Q: What chemical problem does this site pose?

A: The target is an excisionase-family DNA binding domain-containing protein from Roseobacteraceae. The site mixes greasy side chains with arginines and acids, so a binder has to cover nonpolar surface while accommodating charges of both signs. All structures and outcomes here come from computation, and none from experiment.

Q: We begin with a helical minibinder of 86 residues.

The target sequence is: MNAAANVVDFGDRLPTPEEIDSAAEALTAIENQRATDGALAIGDAVLSGSLVDLLTDVLSVVARGDTLTLVPLSRRLTTQEAADLLNVSRPFLVKLIDRKELDHVMVGTHRRLSLRDVLDYKARRSEGRKSALSEMQAIAEDLDDQ

The starting binder is: MSLKELKELFRRAKERGDKNLMMILLKKIFEDPESLIEEDKEEVKEFFKEIREVLKEMFKGKPNKEKKERFFEIFDALVKEVLEMM

This is the structural model for those sequences.
Amino acid sequence: MNAAANVVDFGDRLPTPEEIDSAAEALTAIENQRATDGALAIGDAVLSGSLVDLLTDVLSVVARGDTLTLVPLSRRLTTQEAADLLNVSRPFLVKLIDRKELDHVMVGTHRRLSLRDVLDYKARRSEGRKSALSEMQAIAEDLDDQ
Amino acid sequence: MSLKELKELFRRAKERGDKNLMMILLKKIFEDPESLIEEDKEEVKEFFKEIREVLKEMFKGKPNKEKKERFFEIFDALVKEVLEMM
């Protein structure tokens, strides 16, 4: 199974008018039937409020005539794919794994990383750089006032 | 932005003695360093050295030694991070 098989979408097309209308009708039905705690009953099953929120978000995209692609955060990436996502060299990505800054699993002889871990790492590094730059800016402004 | 574009921005900041433009340059480099990953590492190292020299000259007359040392400590840490990505 390849990485393309792990996405959920309309296959690179926009929703049809029928799909748009169905999404809008579903949103109305959900609002009318939703319990005060946010849960939704479907037959004997009960969807938690957080799951209903997620479904409502997806349906809202479709009802607006837009499309989406859902990618699970557990999707496994190769080291090259992870390096590309982080905008780093593959050797640097491998060093991060060796330093235990990113987790990996083995699939056969190949390293794999979860999309979640890579995106979390990217966010942490970006916030770190932003914080450092803010301190530099504050110091530069303070030095100018002297 | 490409390395050439960053160097042009640096040249303008240096010619004008424009500290604000220099800080804008640093933000463009360090907030999103992806533009540098495919450039020549030694050329990027030299660019950082040139930036450091100009910043040092811009702060030369400022009395607060501890603030200047902290500024360059942070700058050097950010440079190290970028060069490690390459």
């Amino acid at each position: 199974m390849n990485a393309a098989a792990n996405v959920v979408d309309f296959g690179d097309r926009l929703p049809t008018p029928e799909e748009i209308d169905s999404a809008a009708e579903a949103l109305t039905a959900i609002e009318n039937q939703r319990a005060t705690d946010g849960a939704l009953a479907i037959g004997d099953a009960v969807l938690s409020g957080s799951l209903v929120d997620l479904l409502t978000d997806v349906l809202s995209v479709v009802a607006r005539g837009d499309t989406l692609t859902l990618v699970p955060l557990s999707r496994r990436l190769t080291t090259q794919e992870a390096a590309d996502l982080l905008n780093v060299s593959r050797p640097f990505l491998v060093k991060l794994i060796d330093r235990k800054e990113l987790d990996h699993v083995m699939v056969g002889t190949h390293r794999r990383l979860s999309l979640r871990d890579v995106l979390d790492y990217k966010a942490r590094r970006s916030e770190g750089r932003k914080s450092a730059l803010s301190e530099m800016q504050a110091i530069a402004e303070d030095l100018d006032d002297q | 932005m490409s390395l050439k574009e960053l160097k042009e921005l640096f040249r303008r900041a240096k010619e004008r003695g424009d500290k604000n433009l220099m800080m804008i340059l640093l933000k463009k480099i360090f907030e999103d360093p992806e533009s540098l990953i495919e450039e020549d590492k030694e050329e990027v190292k030299e660019f950082f050295k040139e930036i450091r020299e100009v910043l040092k000259e811009m702060f030369k007359g400022k009395p607060n030694k501890e603030k200047k040392e902290r500024f360059f400590e942070i700058f050097d840490a950010l440079v190290k991070e970028v060069l490690e990505m390459m």

What does K67->G do in the first step?

A: Predicted stability is about unchanged, so the starting design remains the running best. K67, in the binder's fourth helix, forms a salt bridge with the target's D142. Glycine gives that up and only grazes I139, while binder N64 comes to rest against L143. The bridge appears dispensable.

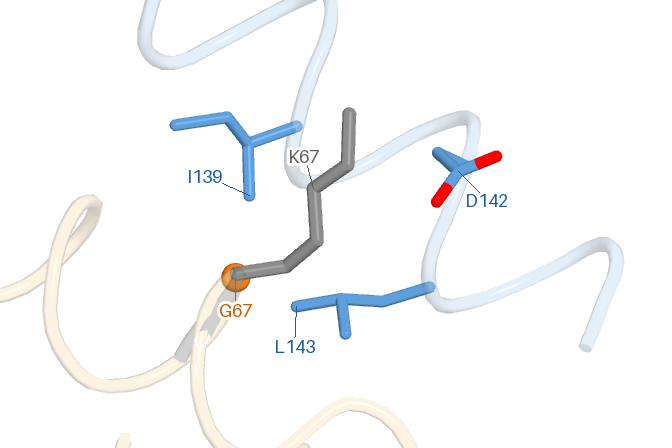
K67->G near target I139, D142 and L143, with the old side chain gray, the new one orange and target residues blue. In every panel, a dashed line is a polar contact in that particular model; the description keeps to bonds found in a majority of the models.

Q: What about R70->M, along the same helix?

A: It performs about equally in silico and is not kept. Methionine preserves the arginine's contact with target I139 but cannot pair with E135. Elsewhere, binder E34 gains a salt bridge to target K122, which may offset the loss.

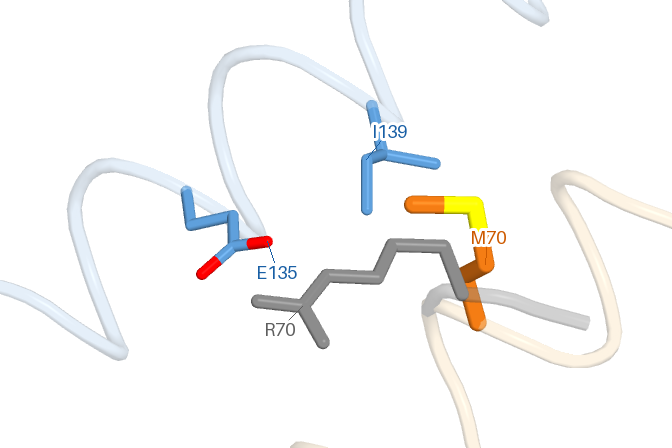
R70->M beside target E135 and I139.

Q: How does E81->M fare?

A: This mutation is predicted to destabilize the complex and is dropped. E81, further down the fourth helix, forms salt bridges with target R125 and R129. Methionine still lies against both but offers no negative charge, which probably explains the cost. A new bridge from binder E84 to target R99 does not make up for it.

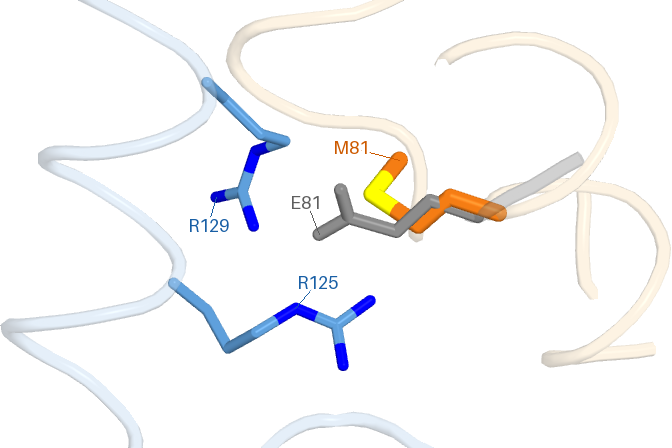
E81->M facing target R125 and R129.

Q: The next step combines K19->R, K68->R and F71->E. What happens?

A: The combination ties with the running best in silico and is set aside. In the second helix, R19 keeps the salt bridge to target D144 and lies closer against it. In the fourth, R68 touches L143 as lysine did, and E71 takes the ring's place against M136 and I139. An acid would ordinarily suit those greasy neighbors poorly, but its separate effect is unknown.

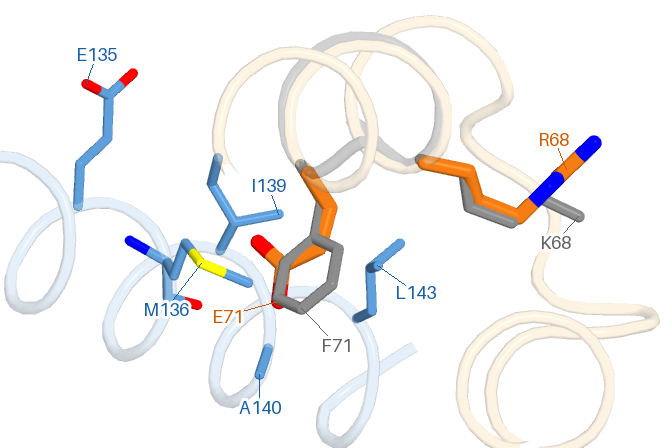
F71->E and K68->R near target M136, I139 and L143.

Q: And P33->S, in the loop after the second helix?

A: It outperforms in silico and becomes the running best. Proline rests against target R129, whereas serine has no lasting partner. Binder M85 gains contact with R125, while L78 slips away from R129 and L133, and E81 loses its packing against R125. These contacts do not readily explain the gain, though a freer loop may help the binder settle.

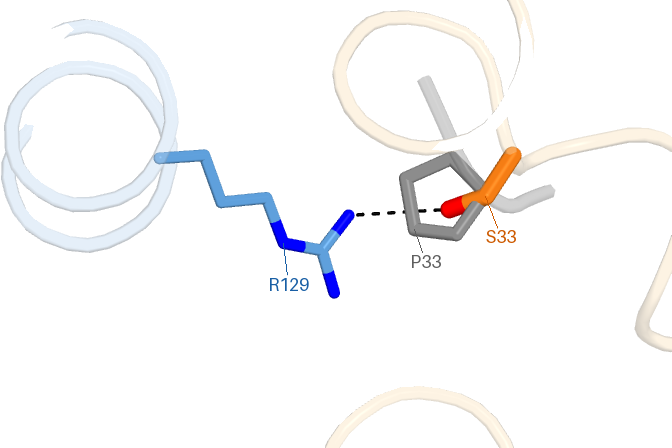
P33->S near target R129.

Q: With S33 in place, what comes of K19->L, K67->G and M85->E?

A: Together they are predicted to destabilize the complex, so none is carried forward. L19 touches target A140 and D144 without the old salt bridge, and G67 loses the bridge to D142. At the end of the fourth helix, E85 trades methionine's packing against R125 and R129 for salt bridges. Binder F30, E31 and I37 also lose contacts, despite gains at N64 and L78. This step cannot apportion the blame.

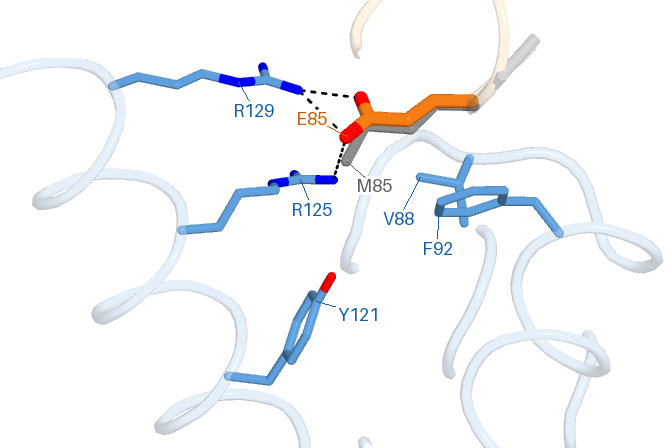
M85->E among target V88, F92, R125 and R129.

Q: What does M85->E do alone?

A: It underperforms by a wide margin in silico and is rejected. Glutamate keeps methionine's contacts with target V88 and F92 and the backbone hydrogen bond to S89, and it bridges to R125 and R129. However, binder F30 loses its backbone hydrogen bond to R129, E31 leaves L133 and I37 leaves V88. In this setting, the new charge pairs seem to come at the expense of the surrounding fit.

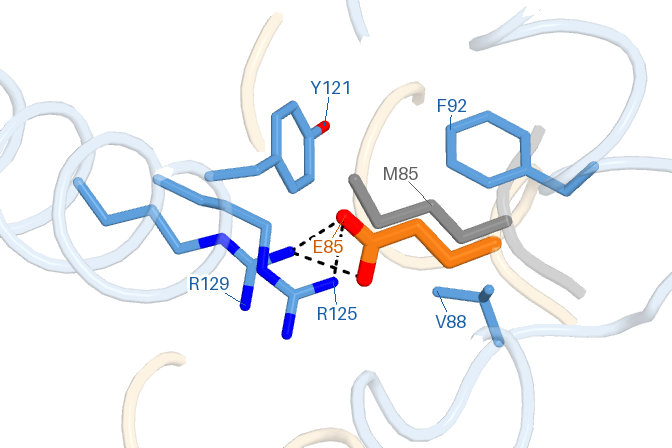
M85->E alone, with target V88, F92, R125 and R129.

Q: How about N64->Q, in the loop before the fourth helix?

A: Predicted stability stays about level, and N64 is retained. Asparagine only brushes target L143 and Q146, while the longer glutamine settles against L143. Binder K62 gains a hydrogen bond to the L143 backbone, but P63 loses Q146, apparently an even trade.

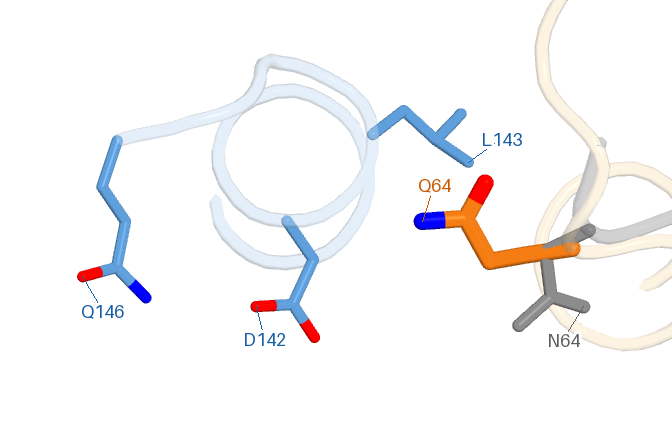
N64->Q near target D142, L143 and Q146.

Q: What follows from E84->A?

A: The mutant underperforms in silico, so E84 stays. Both side chains touch target F92 from the end of the fourth helix. Alanine offers the ring less surface and removes a charge near a basic patch, but the contacts do not establish the cause.

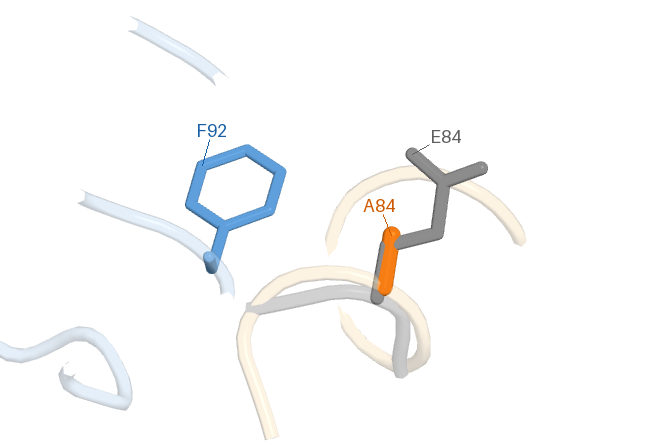
E84->A beside target F92.

Q: What happens with M23->S, S33->E and M85->E together?

A: This set is predicted to stabilize the complex and becomes the running best. In the second helix, S23 replaces methionine's packing against target M136, Q137 and A140 with a hydrogen bond to Q137. E33, where serine had no partner, makes a backbone hydrogen bond with N87. E85 bridges to R125 and R129 and adds hydrogen bonding with S89. Binder S35 takes over from E34 against N87, and F30 loses its bond to R129.

Since M85->E alone was predicted to be very costly, its effect seems to depend on one or both companions. Neither is tested separately.

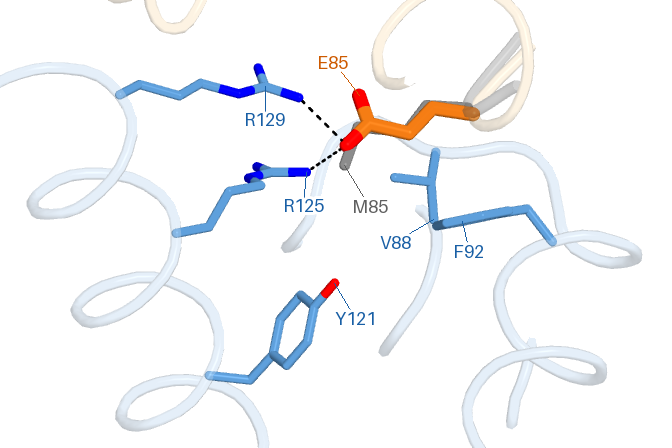
M85->E in the triple mutant, among target V88, F92, R125 and R129.

Q: From that design, what do P63->Y, E81->W and E84->I give?

A: They are predicted to destabilize the complex severely and are discarded. Y63 scarcely reaches target Q146, which proline lay against, and I84 still touches F92. W81 rests on R125 and R129 but forfeits the salt bridge to R129. Losing that acid fits the E81->M result, although any of the three mutations could contribute.

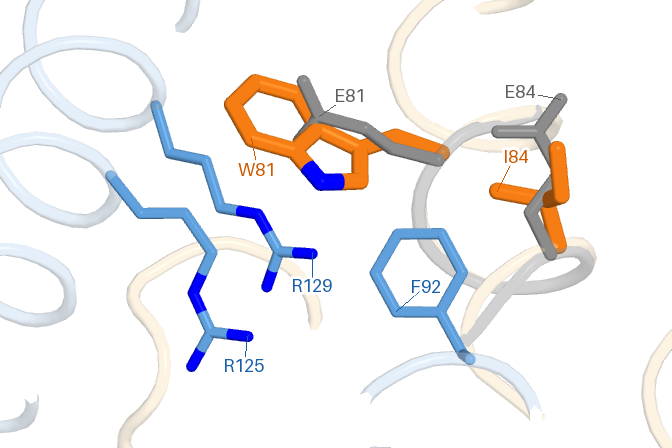
E81->W and E84->I near target F92, R125 and R129.

Q: What is the effect of E31->Q?

A: It makes little difference in silico, leaving the running best unchanged. At the end of the second helix, glutamine lies against target K130 and L133 just as glutamate does. This position appears to supply surface more than charge.

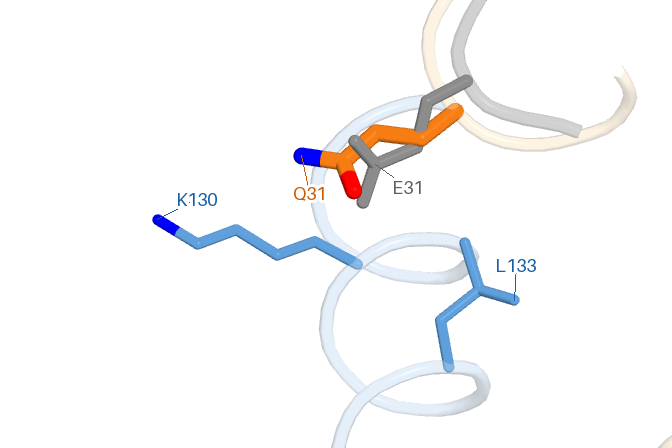
E31->Q against target K130 and L133.

Q: And K67->H?

A: The complex is predicted to be about as stable, and lysine stays. Histidine loses the salt bridge to target D142 but touches I139, D142 and L143. As with glycine, the missing bridge has no clear net cost.

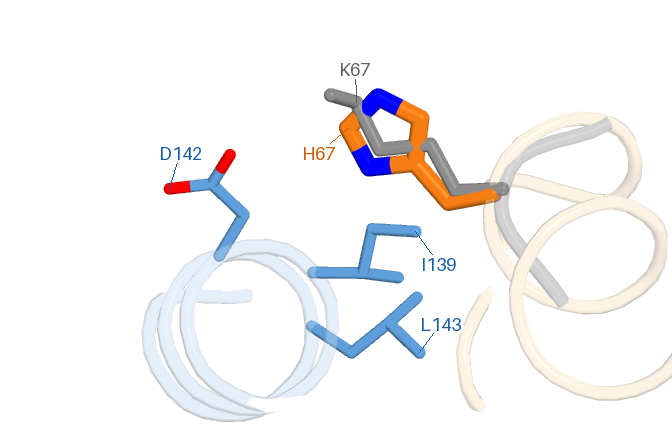
K67->H among target I139, D142 and L143.

Q: How does a step with K67->R, R70->K and E85->F turn out?

A: It underperforms badly in silico and is dropped. R67 keeps the bridge to target D142 and reaches I139 and L143, while K70 holds I139 but loses the bridge to E135. F85 retains V88, F92 and the backbone pairing with S89, yet only leans on R125 and R129, without salt bridges. Earlier mutations at 67 and 70 were tolerated, so position 85 is the likeliest cause, though it is not isolated.

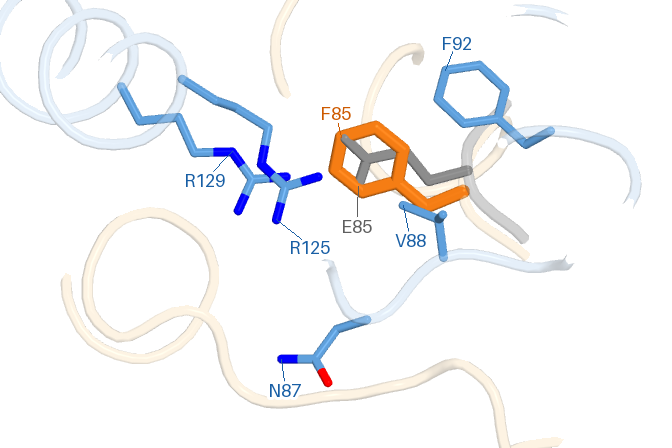
E85->F among target V88, F92, R125 and R129.

Q: What about E85->L by itself?

A: Leucine is predicted to destabilize the complex greatly, so E85 remains. Only the contact with target F92 survives, while those with V88, S89, R125 and R129 disappear. Binder E33 and S35 leave N87, and I37 leaves V88, although E33 and F30 find R129. Glutamate seems to hold this region together in the current design, even though methionine was preferred before positions 23 and 33 changed together.

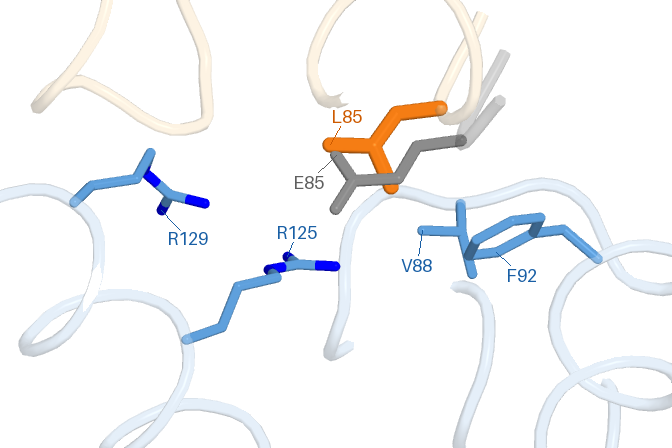
E85->L near target V88, F92, R125 and R129.

Q: What do K19->L, L26->I and E31->L do in the second helix?

A: They roughly match the running best in silico and are not adopted. L19 loses target D144, and I26, like leucine, only skims L133. L31 adds R129 to its contacts with K130 and L133. Binder K27 and L78 also reach L133, and F30 bonds to R129, so gains may balance the lost salt bridge.

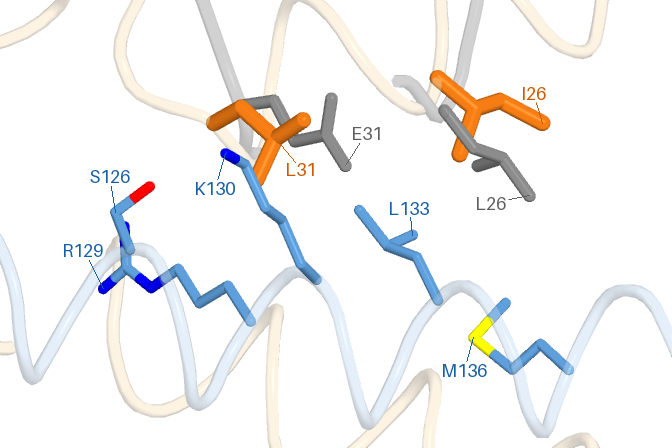
E31->L and L26->I near target R129, K130, L133 and M136.

Q: What results from E33->R, F59->K and K62->P?

A: The trio is predicted to destabilize the complex sharply and is rejected. R33 gives up the backbone hydrogen bond with target N87 and brings positive charge close to R129. In the third helix, K59 loses phenylalanine's contacts with A140 and L143, and P62 in the following loop also lets go of L143. Binder S35 and P63 lose their partners too. Repulsion and lost nonpolar contact are both plausible causes.

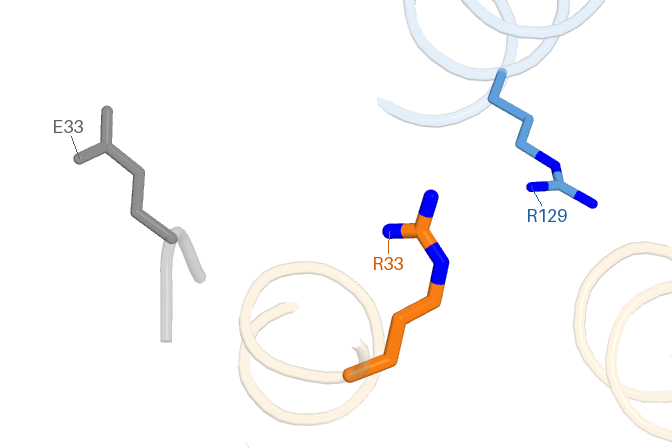
E33->R near target R129, with the old binder laid onto the new pose.

Q: Which design is best overall?

A: The one from the tenth step, which differs from the start by M23->S, P33->E and M85->E. It far outperforms the start in silico, and its interface is predicted with confidence.

Its sequence is: MSLKELKELFRRAKERGDKNLMSILLKKIFEDEESLIEEDKEEVKEFFKEIREVLKEMFKGKPNKEKKERFFEIFDALVKEVLEEM

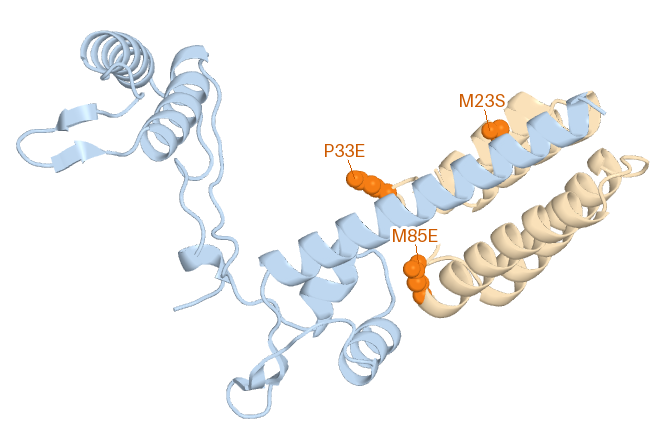
The whole final complex, with the target pale blue, the binder pale orange and side chains that differ from the start as orange spheres.

Q: What does this target want from a binder?

A: The predictions favor acids facing target R125 and R129: glutamate at binder position 81, and at 85 when accompanied by S23 and E33. They also favor glutamate over alanine at 84, beside F92. S23 offers a small polar partner for Q137, while the loop carrying E33, S35 and I37 meets N87 through S89.

Binder F30, F59, F71, I74, F75 and L78 cover the nonpolar stretch from target A132 to L143, though none is tested alone. The salt bridges from K19, K67 and R70 look negotiable, as does the charge at 31.

The predictions argue against nonpolar replacements at 81 or, in the final design, at 85, and against introducing E85 without its companions. More tentatively, they disfavor positive charge at 33 and giving up the contacts of F59 and K62 with target L143.